The site on barrier to autointegration factor from Popillia japonica poses a mixed chemical problem: acidic and basic side chains lie close together, beside exposed leucines, a proline and aromatic rings. A binder has to cover the nonpolar surface while accommodating both kinds of charge.

The target sequence is: MKKHSNFVSEPMRNKPVGEVPGIGKTSAGRLDSRGYGESRDVLGKYLAVKGDEQRFRDFVMSNAGANSKSTGDCYKAMKEWTNNFL

The starting design is a helical minibinder of 73 residues: MKKKREIRRAKLSEKERKLTALLDKLDEIFEEYEEEKKKKIKKSKLSKKELLKVMQTDEFKKVKKEIKKLKNQ

The predicted pose of the binder on its target:
Amino acid sequence: MKKHSNFVSEPMRNKPVGEVPGIGKTSAGRLDSRGYGESRDVLGKYLAVKGDEQRFRDFVMSNAGANSKSTGDCYKAMKEWTNNFL
Amino acid sequence: MKKKREIRRAKLSEKERKLTALLDKLDEIFEEYEEEKKKKIKKSKLSKKELLKVMQTDEFKKVKKEIKKLKNQ
């Protein structure tokens, strides 16, 4: 998808969390209210759990209210971004 | 803007705050090089080649190493 490839190919900068693949407006609002207002904050969580797939997916489902597909999209974006830049 | 971000991030764990602060520094490094490019070409993003070059600098590698260390705690 164009959203995914654009996201993982460039610095996150100040992108709001809704620009993360798999994160729609409702999920973005939930994440923002919990302190994850920018894409960078979600990446920080991904790194904090050492990139563990299950722990990160559980976080997204619990805190964003995302379904399994959207959660998977978010995980893949964080994993690929990390592979590209870290 | 910074005050809003700080208030929001206060909800995060200490490990998350430290990691996100290091990610801020990576973005600042990218911004620094974009500003230098901008002096010659108005409103230009760094190309993939330019991003890779920035990622090879000692400045970038130092922050990346700090992220890796903190991540593995």

All structures and binding outcomes here are computed rather than measured. Each step mutates the baseline, meaning the best design so far, and is compared with it. Target residues are marked as such, and all others belong to the binder.

Step 1 puts valine in place of Leu12, a loop residue against target Gly35 and Tyr36, and asparagine in place of Glu16, which hydrogen-bonds to target Tyr36 and forms a salt bridge with target Lys45. When introduced into this binder, the pair is predicted to impair binding. Val12 keeps the loop contacts, while Asn16 trades both polar links for a hydrogen bond to the backbone of target Lys45. Arg8 also loses target Asp41. Either mutation could be responsible.

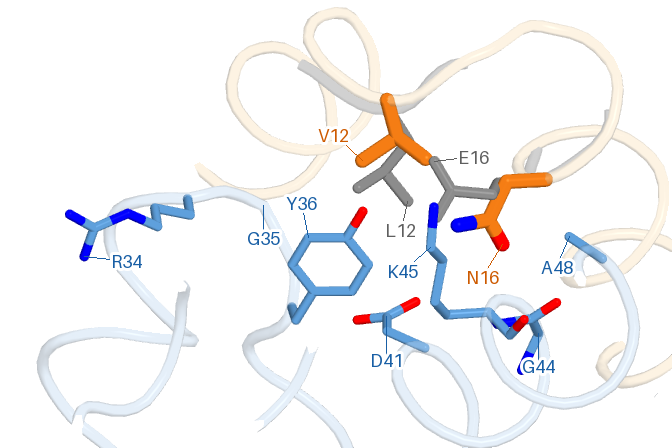
Asparagine in place of Glu16 and valine in place of Leu12, with old side chains gray, new ones orange, and target residues including Tyr36 and Lys45 blue. Each close-up shows one of several predicted models, with close polar atoms joined by dashes; the text goes by what most predictions agree on, which may be fewer bonds.

Step 2 tests tyrosine in place of Leu19 and serine in place of both Phe30 and Lys64. Leu19 rests on target Leu47 and Ala48, Phe30 on target Pro11 and Phe85, and Lys64 on target Leu86. The variant is predicted to bind about as well, and the baseline stays. Tyr19 covers the same patch. The serines give up packing, perhaps offset by new contacts from Lys48 and Leu52.

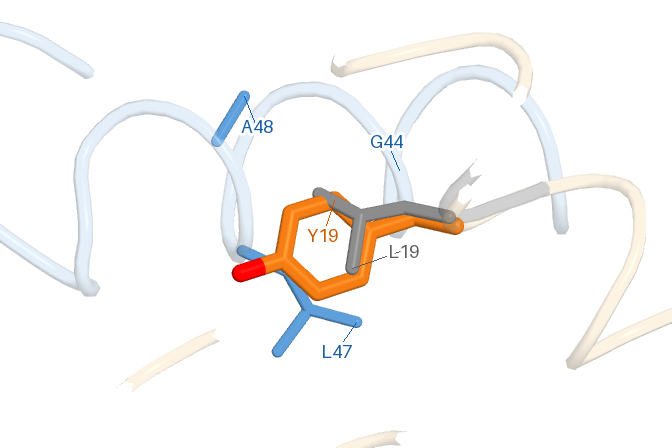
Tyrosine in place of Leu19, beside target Gly44, Leu47 and Ala48.

Step 3 places phenylalanine in place of Leu23, which sits in helix 2 against target Arg40, Leu43 and Leu47. It adds arginine in place of Lys64, on target Leu86, and valine in place of Asn72, which grazes target Lys50. The computed binding verdict is greatly worsened. No reliable bound arrangement emerges. The ring may be too bulky for the leucine's site, although its effect is not isolated.

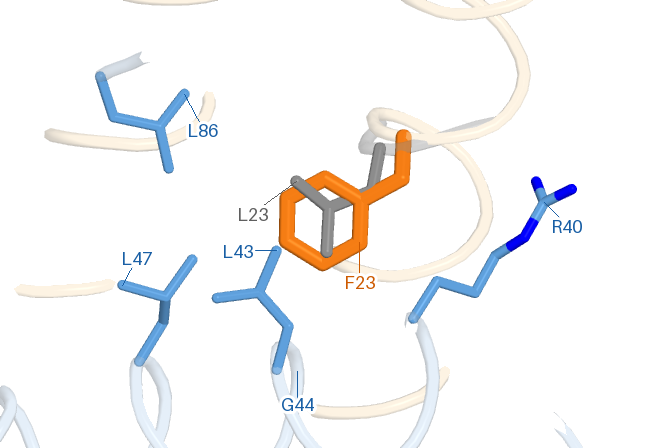
Phenylalanine in place of Leu23, with target Arg40, Leu43 and Leu47.

Step 4 combines isoleucine in place of Arg9, asparagine in place of Asp24 and proline in place of Leu51. Arg9 pairs with target Glu38 and Asp41, Asp24 pairs with target Arg40, and Leu51 touches target Pro11. Together, the mutations have essentially no effect on predicted binding and are not kept. Ile9 and Pro51 make little contact, but Asn24 hydrogen-bonds to target Arg40. Arg5 picks up target Asp41, which may make Arg9 dispensable.

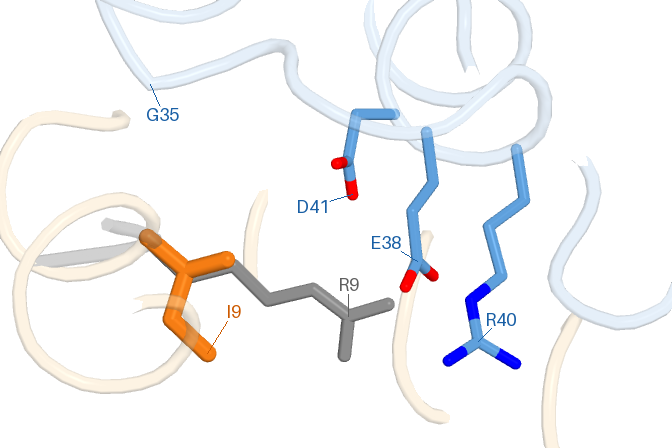
Isoleucine in place of Arg9, near target Glu38, Arg40 and Asp41.

Step 5 brings glycine in place of Arg9, phenylalanine in place of Leu19 and proline in place of Asp27. The first two sites face the target's acids and its Leu47 patch, respectively, while Asp27 links target Arg13 and Arg40. The variant is predicted to bind worse. Its placement is uncertain, plausibly because glycine and proline destabilize the helices that present the interface.

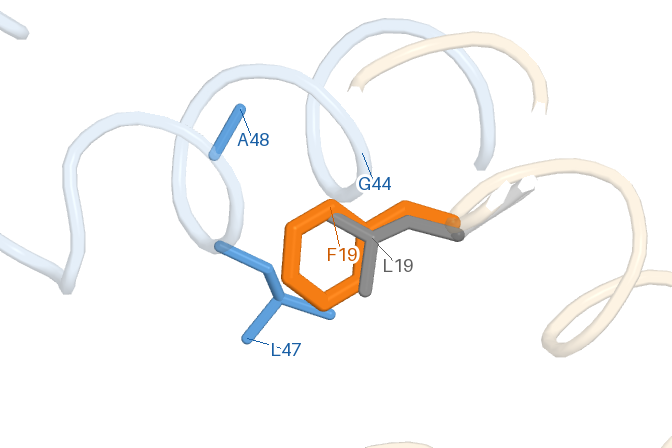
Phenylalanine in place of Leu19, beside target Leu47 and Ala48.

Step 6 puts tyrosine in place of Arg8, a helix 1 residue salt-bridged to target Asp32, Glu38 and Asp41. Methionine goes in place of both Lys45, paired with target Glu10, and Phe60, at the edge of target Phe85. In this binder, the mutations are expected to impair binding. No dependable complex is modelled. Removing positive partners for the target's acids is a likely cause.

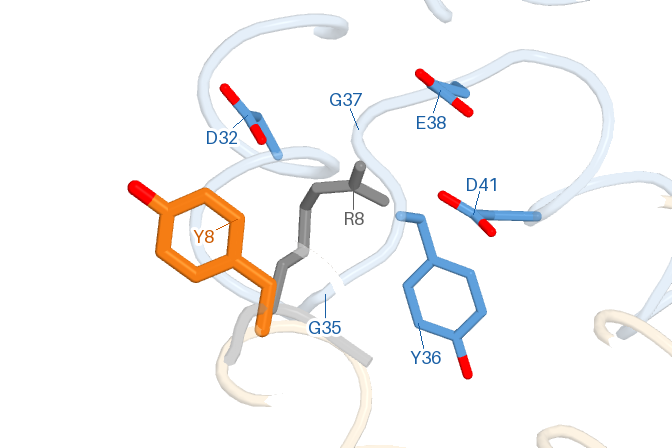
Tyrosine in place of Arg8, with target Asp32, Glu38 and Asp41.

Step 7 tries glutamate in place of Arg8, facing those same acids, and proline in place of Glu16, the partner of target Tyr36 and Lys45. It includes valine in place of Ile67, which brushes target Leu47 and Leu86. This variant is computed to bind worse. Its contacts cannot be assigned, but Glu8 may repel the acidic patch and Pro16 may distort helix 2.

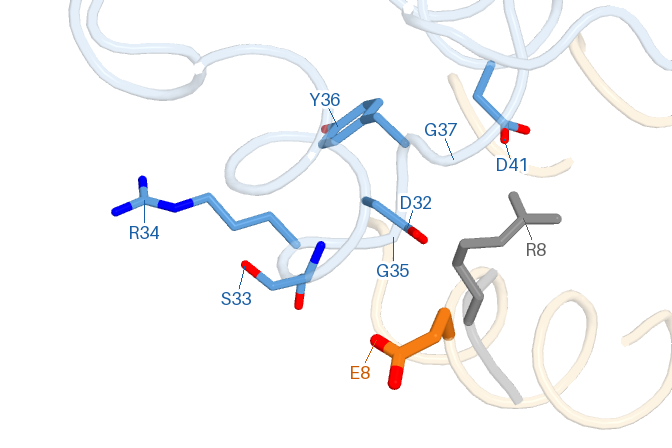
Glutamate in place of Arg8, near target Asp32, Gly35 and Asp41.

Step 8 introduces aspartate in place of both Lys15 and Leu19, and glutamate in place of Ile67. Lys15 hydrogen-bonds to the backbone of target Ala48, Leu19 covers target Leu47 and Ala48, and Ile67 borders them. The predicted verdict on binding is much worsened. The binder finds no well-defined position, probably because carboxylates are costly to strip of water against a nonpolar surface.

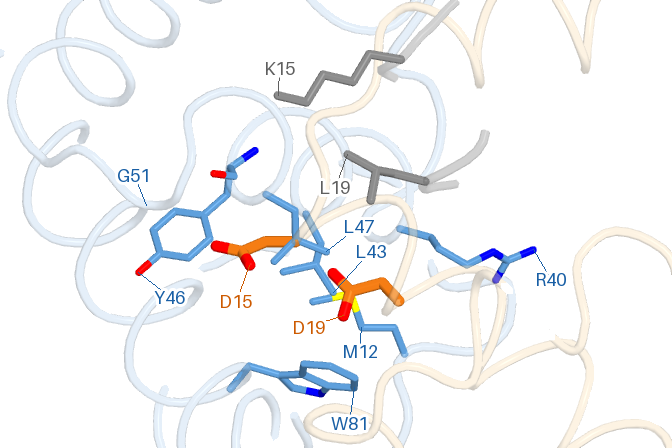
Aspartate in place of Leu19 and Lys15, overlaid on the baseline's pose, with target Leu43, Tyr46 and Leu47.

Step 9 uses phenylalanine in place of Leu12, on target Gly35 and Tyr36; lysine in place of Leu52, which has no lasting contact; and alanine in place of Lys71, on target Leu47 and Lys50. These mutations leave predicted binding about unchanged and are not retained. Phe12 additionally reaches target Asp41, but Arg8 loses target Asp32 and Ala71 loses target Lys50. Gains and losses may cancel.

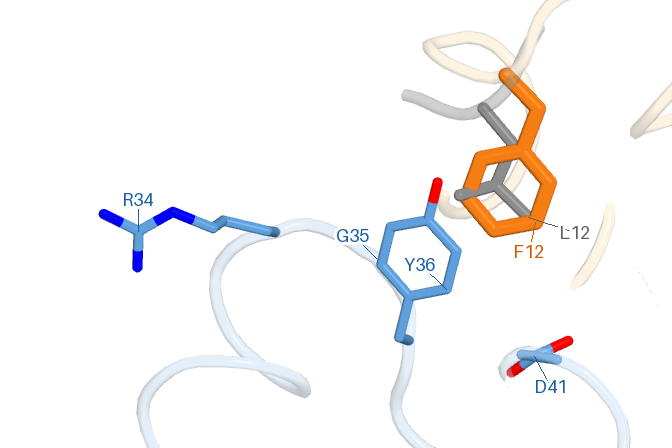
Phenylalanine in place of Leu12, with target Gly35, Tyr36 and Asp41.

Step 10 sets histidine in place of Arg5 and glutamate in place of Arg9, both partners of target Glu38, with isoleucine in place of Leu23, on target Arg40, Leu43 and Leu47. The variant is expected to bind worse. No trustworthy pose results. Helix 1 loses positive charge opposite an acidic surface, and isoleucine branches closer to the backbone than leucine, so charge and shape could both contribute.

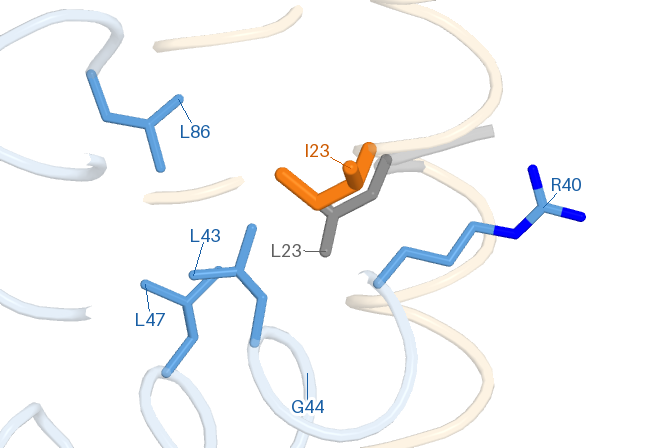
Isoleucine in place of Leu23, among target Arg40, Leu43 and Leu47.

Step 11 pairs glutamine in place of Arg9, which bridges to target Glu38 and Asp41, with tyrosine in place of Glu31, which bridges to target Arg13. The computed binding verdict is steady, so the baseline stands. Tyr31 still lies against target Arg13, and Gln9 scarcely reaches target Asp41. Arg5 again takes up that aspartate, which may compensate.

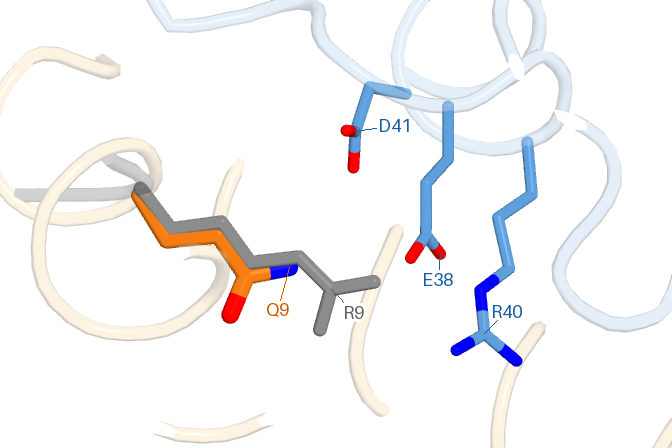
Glutamine in place of Arg9, near target Glu38, Arg40 and Asp41.

Step 12 puts threonine in place of Glu16, the partner of target Tyr36 and Lys45, and aspartate in place of Glu34, which pairs with target Arg13. When introduced into helix 2, these mutations are predicted to improve binding, and both enter the baseline. Thr16 nestles against target Gly44 and Lys45, while Asp34 keeps the salt bridge. Compact packing beside the glycine, which Asn16 lacked, may outweigh the lost polar links, although Asp34 could share the credit.

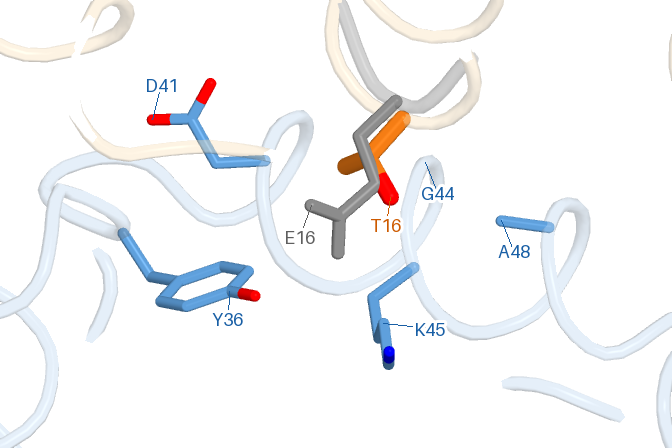
Threonine in place of Glu16, with target Tyr36, Gly44 and Lys45.

Step 13 tests tryptophan in place of Leu12, on target Gly35 and Tyr36; valine in place of Leu23, on target Leu43 and Leu47; and methionine in place of Lys64, which hydrogen-bonds to the backbone of target Leu86. The variant is predicted to bind far worse. Its docking is unresolved. Since earlier variants tolerate Phe12 and Ser64, suspicion falls on a valine too short to reach the target leucines, though tryptophan's bulk may also matter.

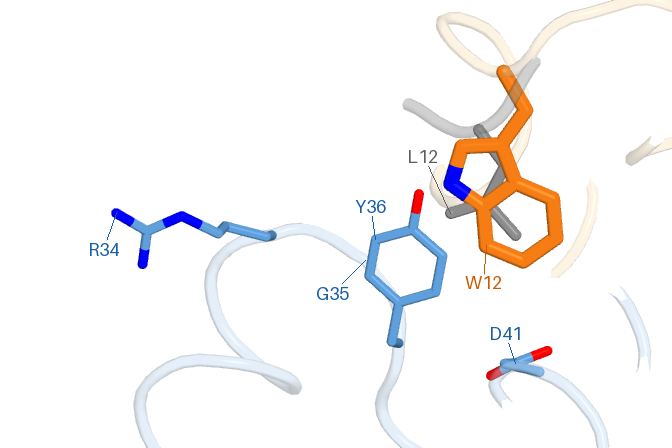
Tryptophan in place of Leu12, beside target Arg34, Gly35 and Tyr36.

Step 14 brings aspartate in place of Arg5, which engages target Asn14 and Glu38; asparagine in place of Thr20, on target Arg40 and Asp41; and isoleucine in place of Met55, on target Phe85. The modelled binding verdict is sharply worsened. There is no reliable interface to inspect. Charge reversal beside target Glu38 is a plausible cause, possibly compounded by altered packing at the other sites.

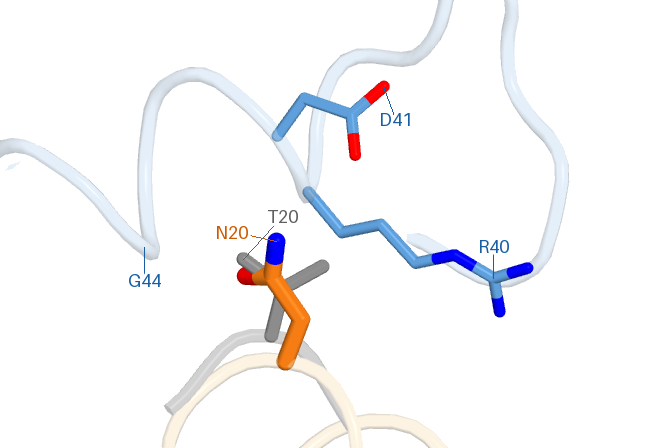
Asparagine in place of Thr20, near target Arg40, Asp41 and Gly44.

Step 15 combines tryptophan in place of Arg9 with valine in place of both Thr20 and Asp27. Arg9 pairs with the target's acids, Thr20 touches target Arg40 and Asp41, and Asp27 bonds to target Arg40 and the backbone of target Arg13. In this binder, the set improves predicted binding and is carried forward. Val20 contacts target Asp41, Val27 lies against both target arginines, and Trp9 makes no persistent contact. Arg5 gains target Asp41, and Glu31 hydrogen-bonds to target Asn14. Arginine has a hydrocarbon stem, so nonpolar packing may serve better here than a salt bridge, but no single mutation is isolated.

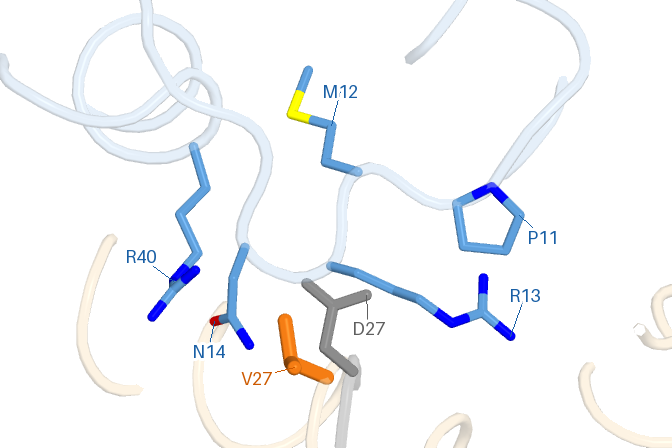
Valine in place of Asp27, with target Arg13, Asn14 and Arg40.

Step 16 introduces serine in place of Met1 and lysine in place of Ile7, neither in steady contact with the target, plus isoleucine in place of Leu51, in helix 3 against target Pro11. The variant is predicted to bind better and becomes the baseline. Ile51 keeps its contact, Ser1 and Lys7 stay off the interface, and Phe30 gains packing against target Arg13. These small shifts do not clearly explain the gain.

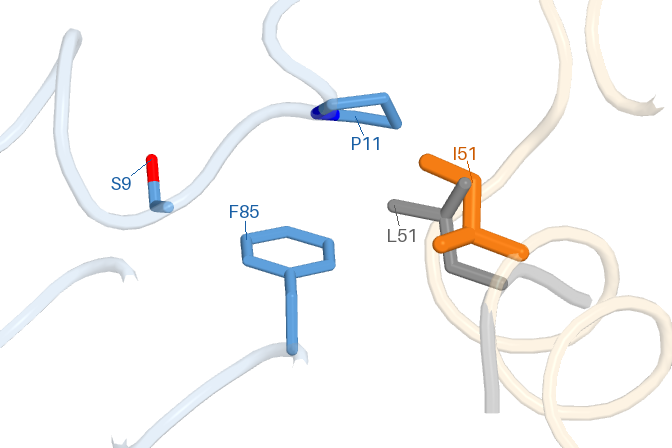
Isoleucine in place of Leu51, near target Ser9, Pro11 and Phe85.

Step 17 puts tryptophan in place of Glu31, which hydrogen-bonds to target Asn14, and asparagine in place of Leu46, a loop residue that grazes target Arg13. The predicted binding verdict is greatly worsened. Trp31 finds no stable partner, Asn46 remains marginal, and Phe30 loses target Arg13. These losses may contribute, but Tyr31 is tolerated in an earlier baseline, so the loop mutation could also be at fault.

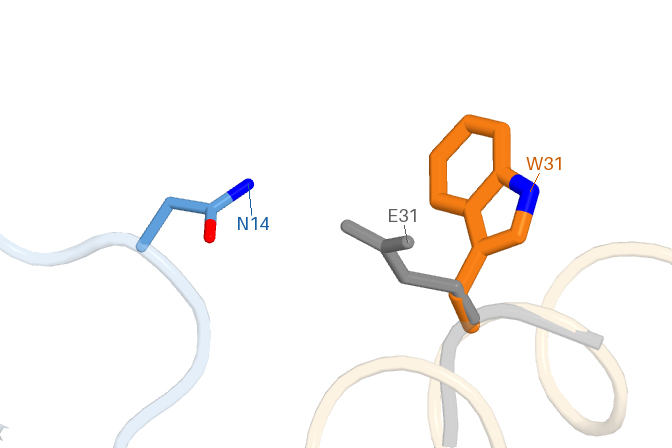
Tryptophan in place of Glu31, with target Asn14.

The best design overall comes from step 16: SKKKREKRWAKLSEKTRKLVALLDKLVEIFEEYDEEKKKKIKKSKLSKKEILKVMQTDEFKKVKKEIKKLKNQ

It carries Ser1, Lys7, Trp9, Thr16, Val20, Val27, Asp34 and Ile51. It is predicted to bind far better than the starting design, and its interface is modelled with confidence.

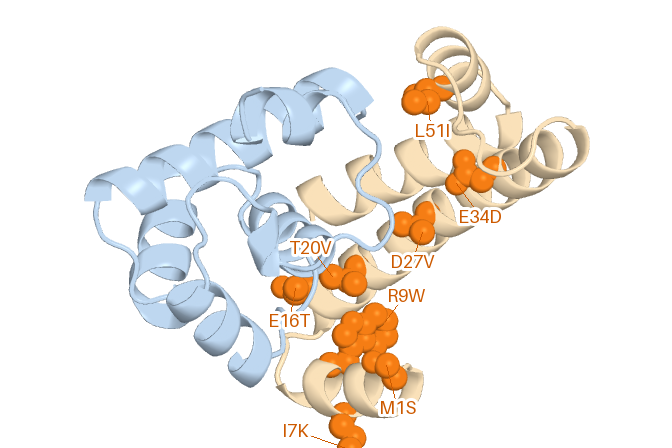
The whole final complex, with the target pale blue, the binder pale orange, and side chains that differ from the start as orange spheres.

The predictions favor a binder with a nonpolar face along helix 2. Leu19 and Leu23 cover the patch formed by target Leu43, Leu47 and Ala48, while compact residues at 16, 20 and 27 fit against the neighboring glycine and charged side chains. Phe30, Ile51 and Met55 extend the packing to target Pro11 and Phe85. Around this face, the favored design has Arg5 and Arg8 opposite target Asp32, Glu38 and Asp41, acids at 24 and 34 opposite target Arg40 and Arg13, and Glu31 bonded to target Asn14. Positions 9, 12 and 64 allow some variety, and 19 accepts tyrosine.

Because mutations always come in groups, the cautions are inferences. The predictions argue against replacing Leu23, removing or reversing the charge at 5 or 8, setting acids against target Leu47 and Ala48, and putting proline in helix 2.